The binder covers a surface formed mostly by β-strands on a DUF4440 domain-containing protein from Pseudomonadota. Hydrophobic side chains lie among polar and charged ones there, and two binder helices supply most of the contacts.

Target sequence: MNGIETIARYEAALRDAMLANDVVTLSELIDDDLVFTAPDGQVLSKDDDLDAHRARLLRLHRLDIIETRSRRVGEMVVTVTKAELSGHFGSTPIDGQFAYTRLWRASGARWRVIAGHASRIG

Starting binder sequence: SIDYEGLSDEETRALVVRLARQYERSVRRSIRLMAEAGIRHSGFSEGEQRELRRALTAGSGPDFDYIARMYEAARTMSAAELRREFLLR

In silico complex, binder last:
């Protein structure tokens, strides 16, 4: 119950950090052993994800959360965040709706993403 | 953003179905990796491990709620509604 409300704030914080390429905040929100599957099926580590932000390969102008659905599983929460994206990865435009699925785990007073994937849904 | 208003009603409906199929394939490809990552990073009991796998599989995970809604919407909504719900920026 409280985990669900808290995770919405963490999803929003992650959104803000992604939009700003805030690698310090991203590093705090992401587990060191992250496994993330990109829309093209490529599996990325935490370092891969942070490197894309650090190098400004991923440059988002818009990341608007439309809806987040979640389900508690023990000490974890699974979220799916539907969002509108605008921006670029390198020279490739990103425009559309995406579903970000994330597995969040509580670690002390904080939550971290330990796994996830993104899918284009519009 | 992409101009989805250039698509016919039939093309719009087909696109939403295709997006739902692509989303479902992506989820199914990723489920095993997500479940294993969760189990490896926690001291889950056998019961908790089963619960995580159930929560991520078909019919139980929040992705499948969205997937089901996309398929149903493609069957029941007008093309204008589909554009507003799924295809507008």

All structures and binding effects described here are predicted by computation, and none is measured experimentally. Each round makes substitutions in the running best, initially the starting binder.

## Round 1: Tyr23Phe and Met34His

Together, Tyr23Phe and Met34His greatly underperform in silico. In the first helix, Tyr23 originally meets target Ala99, Ser119 and Ile121, while Met34 lies against target Thr101, Leu103 and Ala115 through His117. Polar histidine may suit that site poorly, but the variant cannot be placed reliably, and neither substitution is isolated.

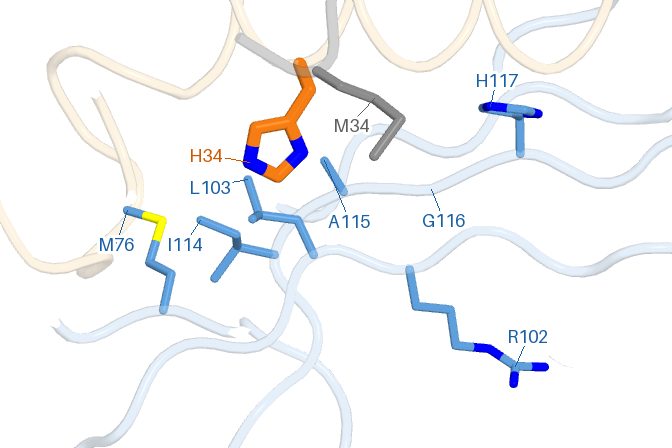
Met34His overlaid on the earlier pose, with the old side chain gray, the new one orange and target residues, including Leu103 and His117, blue. These views use one predicted model apiece and draw its polar contacts as dashes; the description keeps to bonds found in a majority of the models.

## Round 2: Asp63Phe and Arg89Glu

The predicted effect of Asp63Phe with Arg89Glu is strongly negative. Asp63, in the second helix, touches target Val80 and hydrogen-bonds to Thr101, whereas the binder's terminal Arg89 has no lasting partner. Phenylalanine cannot form that side-chain bond, a possible cause, although no dependable complex emerges.

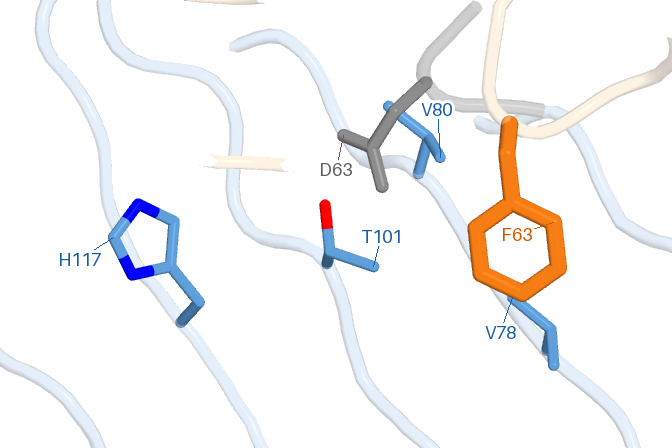
Asp63Phe with target Val80, Thr101 and His117.

## Round 3: Leu19Pro and Arg89Leu

Leu19Pro with Arg89Leu comes out far behind in the prediction. Leu19 originally rests on target Arg120 and Ile121, and proline could disrupt both this packing and the first helix. The variant's placement is uncertain, and Arg89Leu may also contribute.

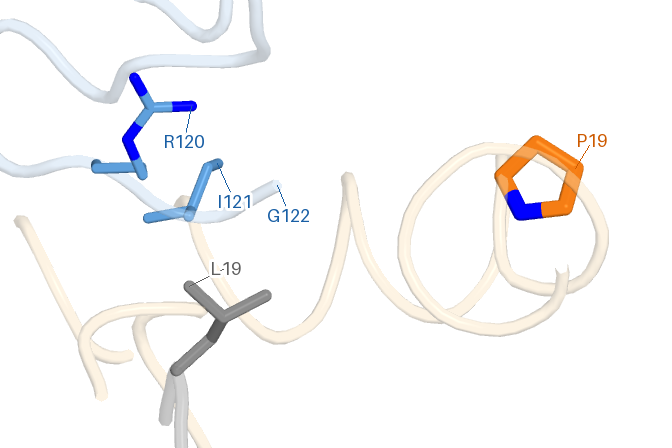
Leu19Pro overlaid on the earlier pose, beside target Arg120 and Ile121.

## Round 4: Ser26Thr and Ser60Glu

With Ser26Thr and Ser60Glu, the modelled interface improves, and both are carried forward. The serines' respective hydrogen bonds to target Ser119 and Arg71 disappear, and neither replacement makes substantial contact. However, the binder shifts, letting its Ser30 hydrogen-bond to target Thr37 and its Met34 reach target Arg102. The benefit may therefore come from repositioning.

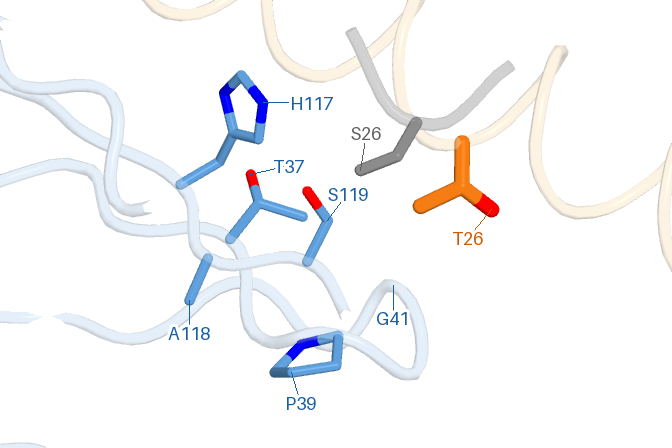
Ser26Thr with target Thr37, Pro39, Gly41 and Ser119.

## Round 5: Ile31Trp

Ile31Trp is computed to be unfavorable. Isoleucine in the first helix only grazes target His117, while tryptophan reaches target Val78. Its bulk seems to displace the binder, which gains some contacts but loses those from Ser30 to target Thr37 and from Met34 to target His117.

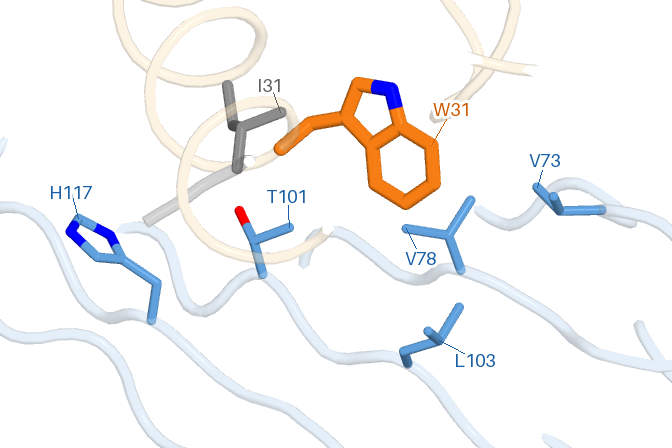
Ile31Trp with target Val78 and His117.

## Round 6: Met34Tyr

Met34Tyr underperforms in silico by a wide margin. Methionine fits against target Thr101, Arg102 and Ala115 through His117, but tyrosine meets target Ile94 in a different binding arrangement. The original site probably accommodates a flexible hydrophobic chain better than a rigid ring.

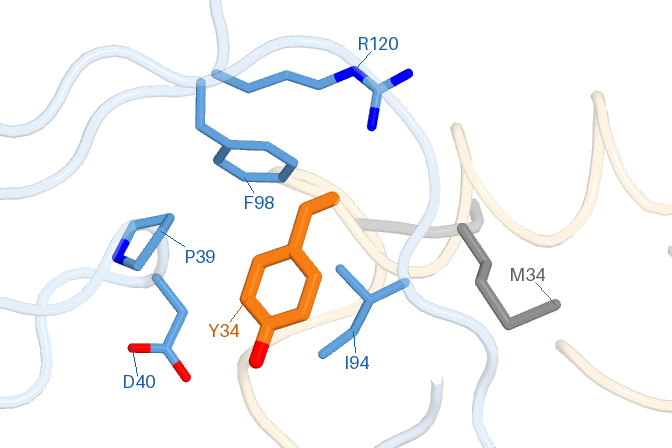
Met34Tyr near target Ile94 and Phe98, with the old binder overlaid on the new pose.

## Round 7: Gly59Ala

Gly59Ala comes out ahead in the prediction and joins the running best. Glycine has no persistent contact, whereas alanine rests on target Val80 and may also steady the second helix. Binder His41 and Glu60 gain hydrogen bonds to target Asp31 and Thr101, respectively, although binder Ser30 loses its bond to target Thr37.

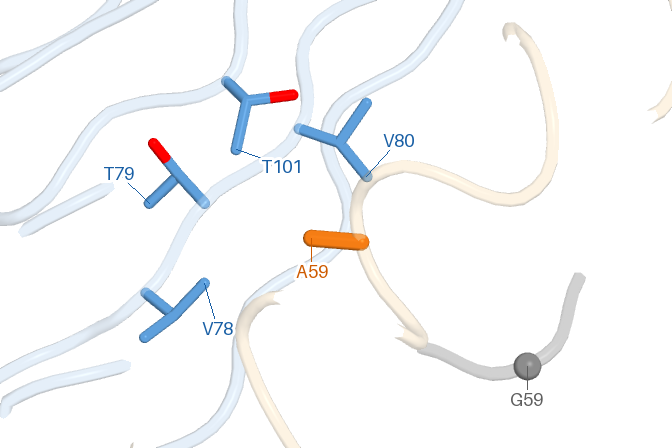
Gly59Ala near target Val80, with the old binder overlaid on the new pose.

## Round 8: Phe44Arg and Pro62Val

After Phe44Arg and Pro62Val, the modelled interface deteriorates. Loop position 44 loses its packing against target Val73 and Met76, and position 62, in the second helix, exchanges target Lys82 and Ile121 for Arg71 and Val80. The accompanying shift pulls binder Leu33 off target Val35 and Val43. Either substitution could be responsible.

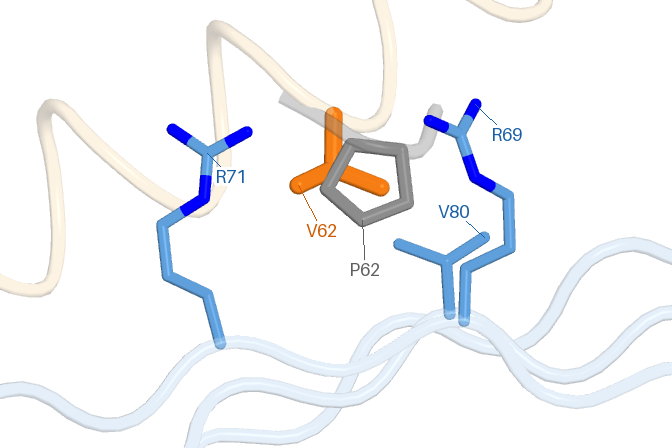
Pro62Val near target Arg71 and Val80, with the old binder overlaid on the new pose.

## Round 9: His41Gln

His41Gln is computed to be roughly neutral and is not retained. Glutamine preserves this first-helix position's hydrogen bond to target Asp31, backbone bond to Arg105 and packing against Ile114, suggesting that either polar side chain serves.

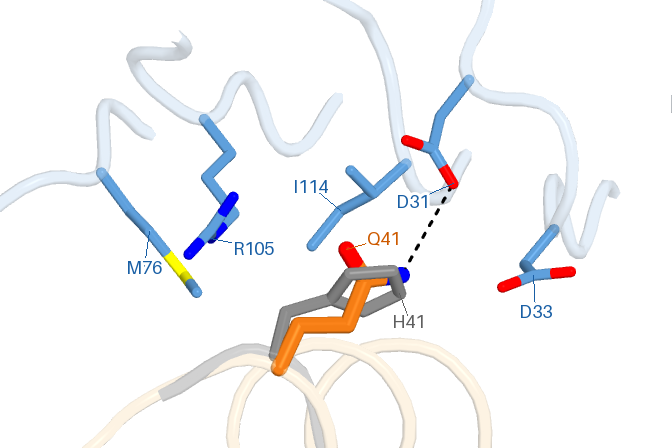
His41Gln with target Asp31, Arg105 and Ile114.

## Round 10: Glu60Ala

The predicted effect of Glu60Ala is negligible, so glutamate stays. Alanine gives up both packing and a hydrogen bond with target Thr101. That bond may barely repay the cost of removing water from a carboxylate.

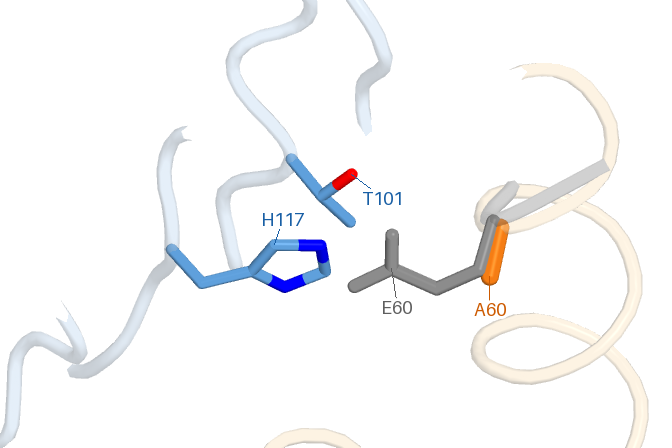
Glu60Ala with target Thr101 and His117.

## Round 11: Phe44Tyr

Phe44Tyr comes out about level in the prediction and is set aside. The ring still covers target Val73 and Met76, and its hydroxyl adds hydrogen bonds to the target backbone at Val73 and Glu75. These may merely replace bonds to water.

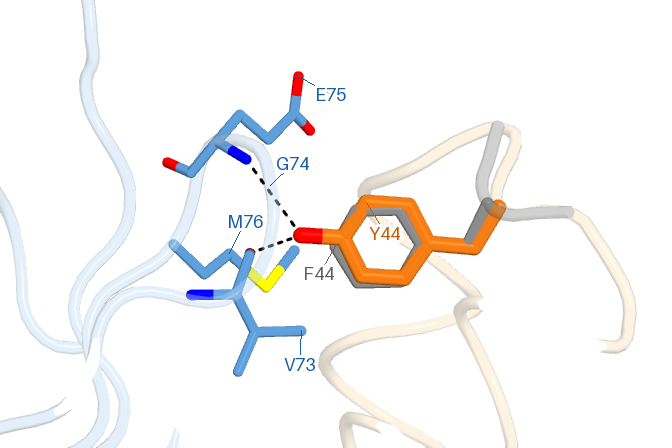
Phe44Tyr with target Val73, Glu75 and Met76.

## Round 12: Thr26Ser

The reversion Thr26Ser performs much like the running best in silico, and threonine remains. Both residues only brush target Thr37 and Gly41, so the extra methyl group appears dispensable in this background.

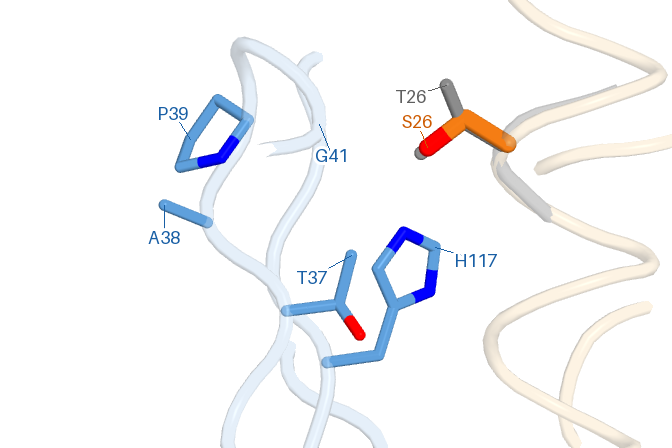
Thr26Ser with target Thr37 and Gly41.

## Round 13: Gly38Ala and Glu60Ala

Gly38Ala with Glu60Ala has little predicted effect, and neither is kept. Ala38, in the first helix, gains packing against target Met76, while the second helix loses contacts with target Thr101, Leu103 and Val78. Since Glu60Ala alone is neutral, Gly38Ala seems to add little.

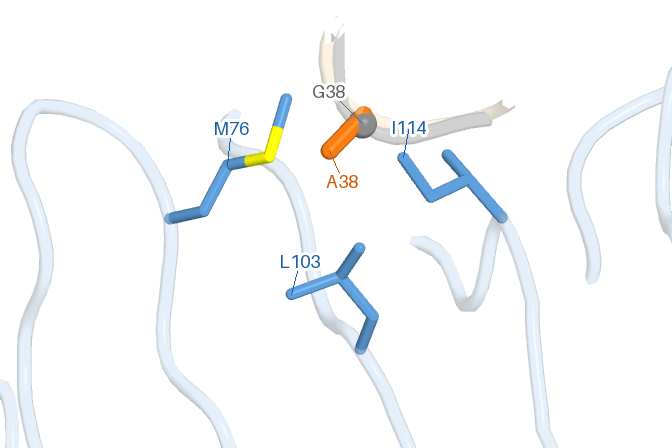
Gly38Ala with target Met76, Leu103 and Ile114.

## Round 14: Phe44Asp and Glu60Tyr

Phe44Asp and Glu60Tyr together are computed to be about neutral, leaving the running best unchanged. Aspartate abandons target Val73 and Met76, while tyrosine lies against target Thr101 and His117 and hydrogen-bonds to the latter. A gain may offset a loss, or both may be minor.

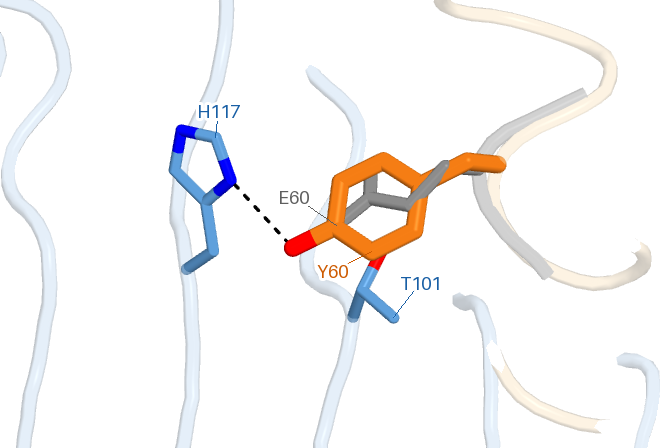
Glu60Tyr with target Thr101 and His117.

## Round 15: Leu56Ile

With Leu56Ile, the modelled interface holds steady, and leucine stays. Either isomer reaches target Val78 from the second helix, so this hydrophobic contact apparently tolerates different branching.

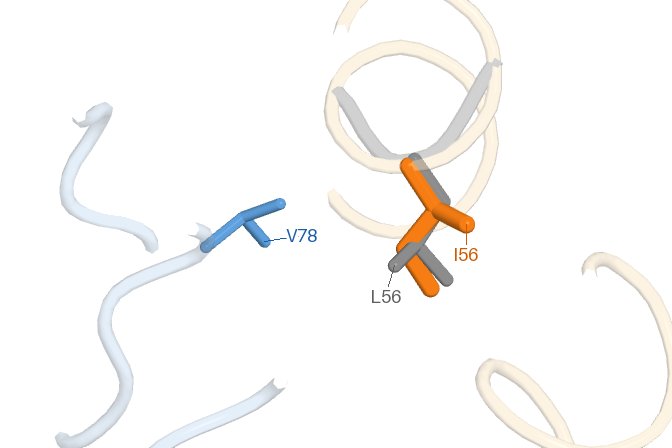
Leu56Ile with target Val78.

## Round 16: Ser30Thr and Glu51Trp

Combining Ser30Thr and Glu51Trp makes the modelled interface deteriorate sharply. Thr30 keeps contact with target His117 and hydrogen-bonds to Thr37, while tryptophan extends position 51's contact from target Val73 to Val78. Yet the binder shifts, and its His41 loses the bond to target Asp31 and packing against Arg105. Tryptophan's bulk is a plausible but unisolated cause.

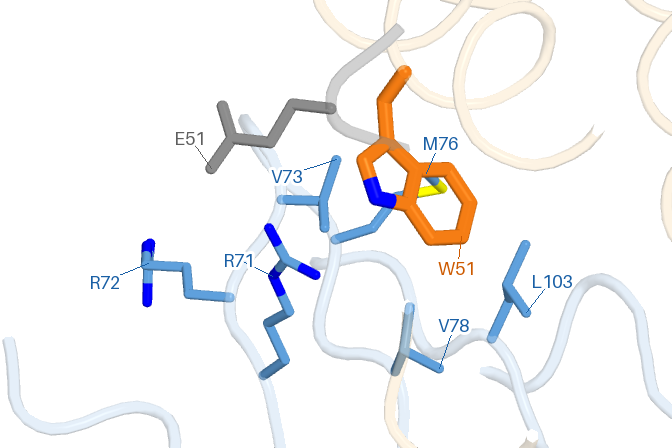
Glu51Trp with target Val73 and Val78.

## Round 17: Arg29Gly

Arg29Gly makes little difference in silico and is not adopted. Arginine only skims target Gly41 and Val43 from the first helix, which may explain why glycine, lacking any regular contact, is tolerated.

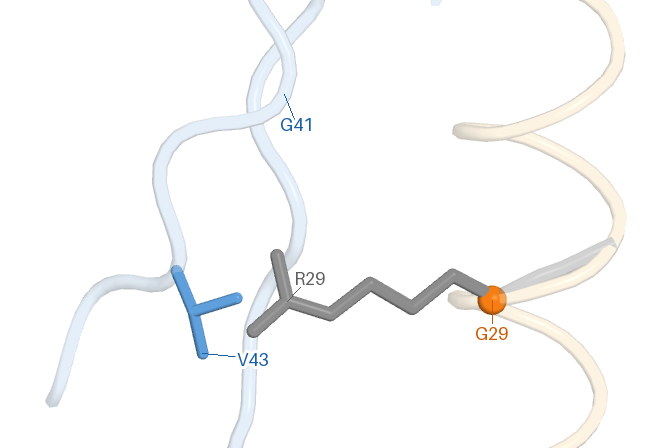
Arg29Gly with target Gly41 and Val43.

## Round 18: Leu52Ala and Leu56Phe

Leu52Ala with Leu56Phe is computed to be highly unfavorable. Position 52 loses target Leu103, which Phe56 now reaches alongside target Val78. Binder Ala55 also leaves target Val78, and binder His41 loses its bond to target Asp31. One ring may be a poor replacement for two leucines, though the individual effects are unresolved.

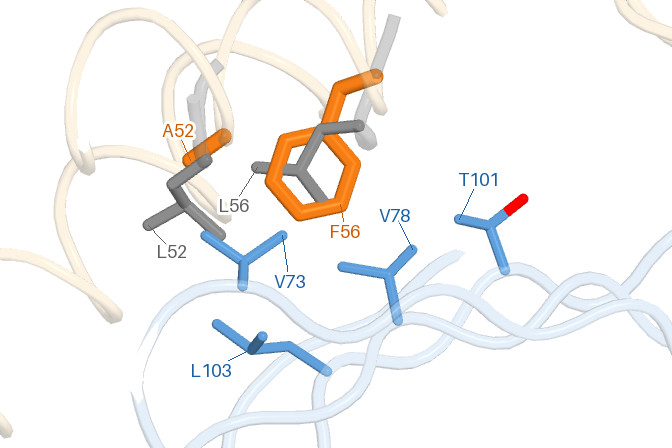
Leu52Ala and Leu56Phe with target Val73, Val78 and Leu103.

## What the target favors

The best design overall carries Ser26Thr, Gly59Ala and Ser60Glu, and it far outperforms the starting binder in silico, with a confidently modelled interface.

Final binder sequence: SIDYEGLSDEETRALVVRLARQYERTVRRSIRLMAEAGIRHSGFSEGEQRELRRALTAAEGPDFDYIARMYEAARTMSAAELRREFLLR

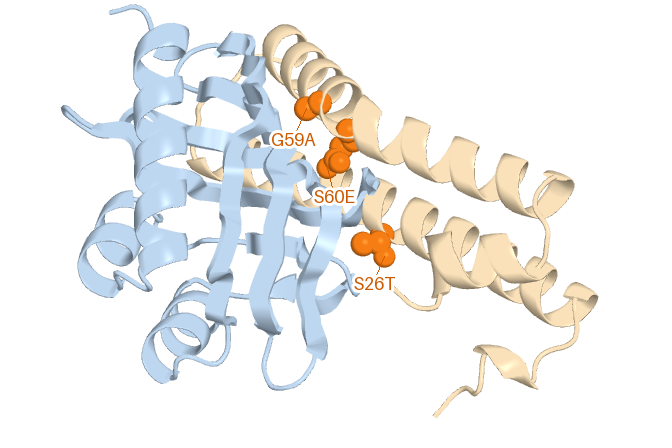
The final complex, with the target pale blue, the binder pale orange and side chains that differ from the start as orange spheres.

The predictions favor aliphatic side chains across the target's strands: flexible Met34 against target Thr101 through Leu103, Ala115 and Gly116; Leu33 against target Val35 and Val43; Leu52 against target Leu103; and leucine or isoleucine at 56 against target Val78. Small Ala59, on target Val80, provides the only gain traced to a single substitution.

Around this core, binder Ser30 meets target Thr37 and His117, binder Pro62 and Tyr66 cover target Ile121, and histidine or glutamine at 41 bonds to target Asp31 and Arg105. Binder positions 26, 29, 44 and 60 allow some variety, and extra hydrogen bonds alone bring little predicted benefit. The predictions argue against a ring at 34 or tryptophan at 31 and, less certainly because the evidence comes from pairs, against proline at 19, a shortened side chain at 52, or aromatic bulk at 51, 56 and 63.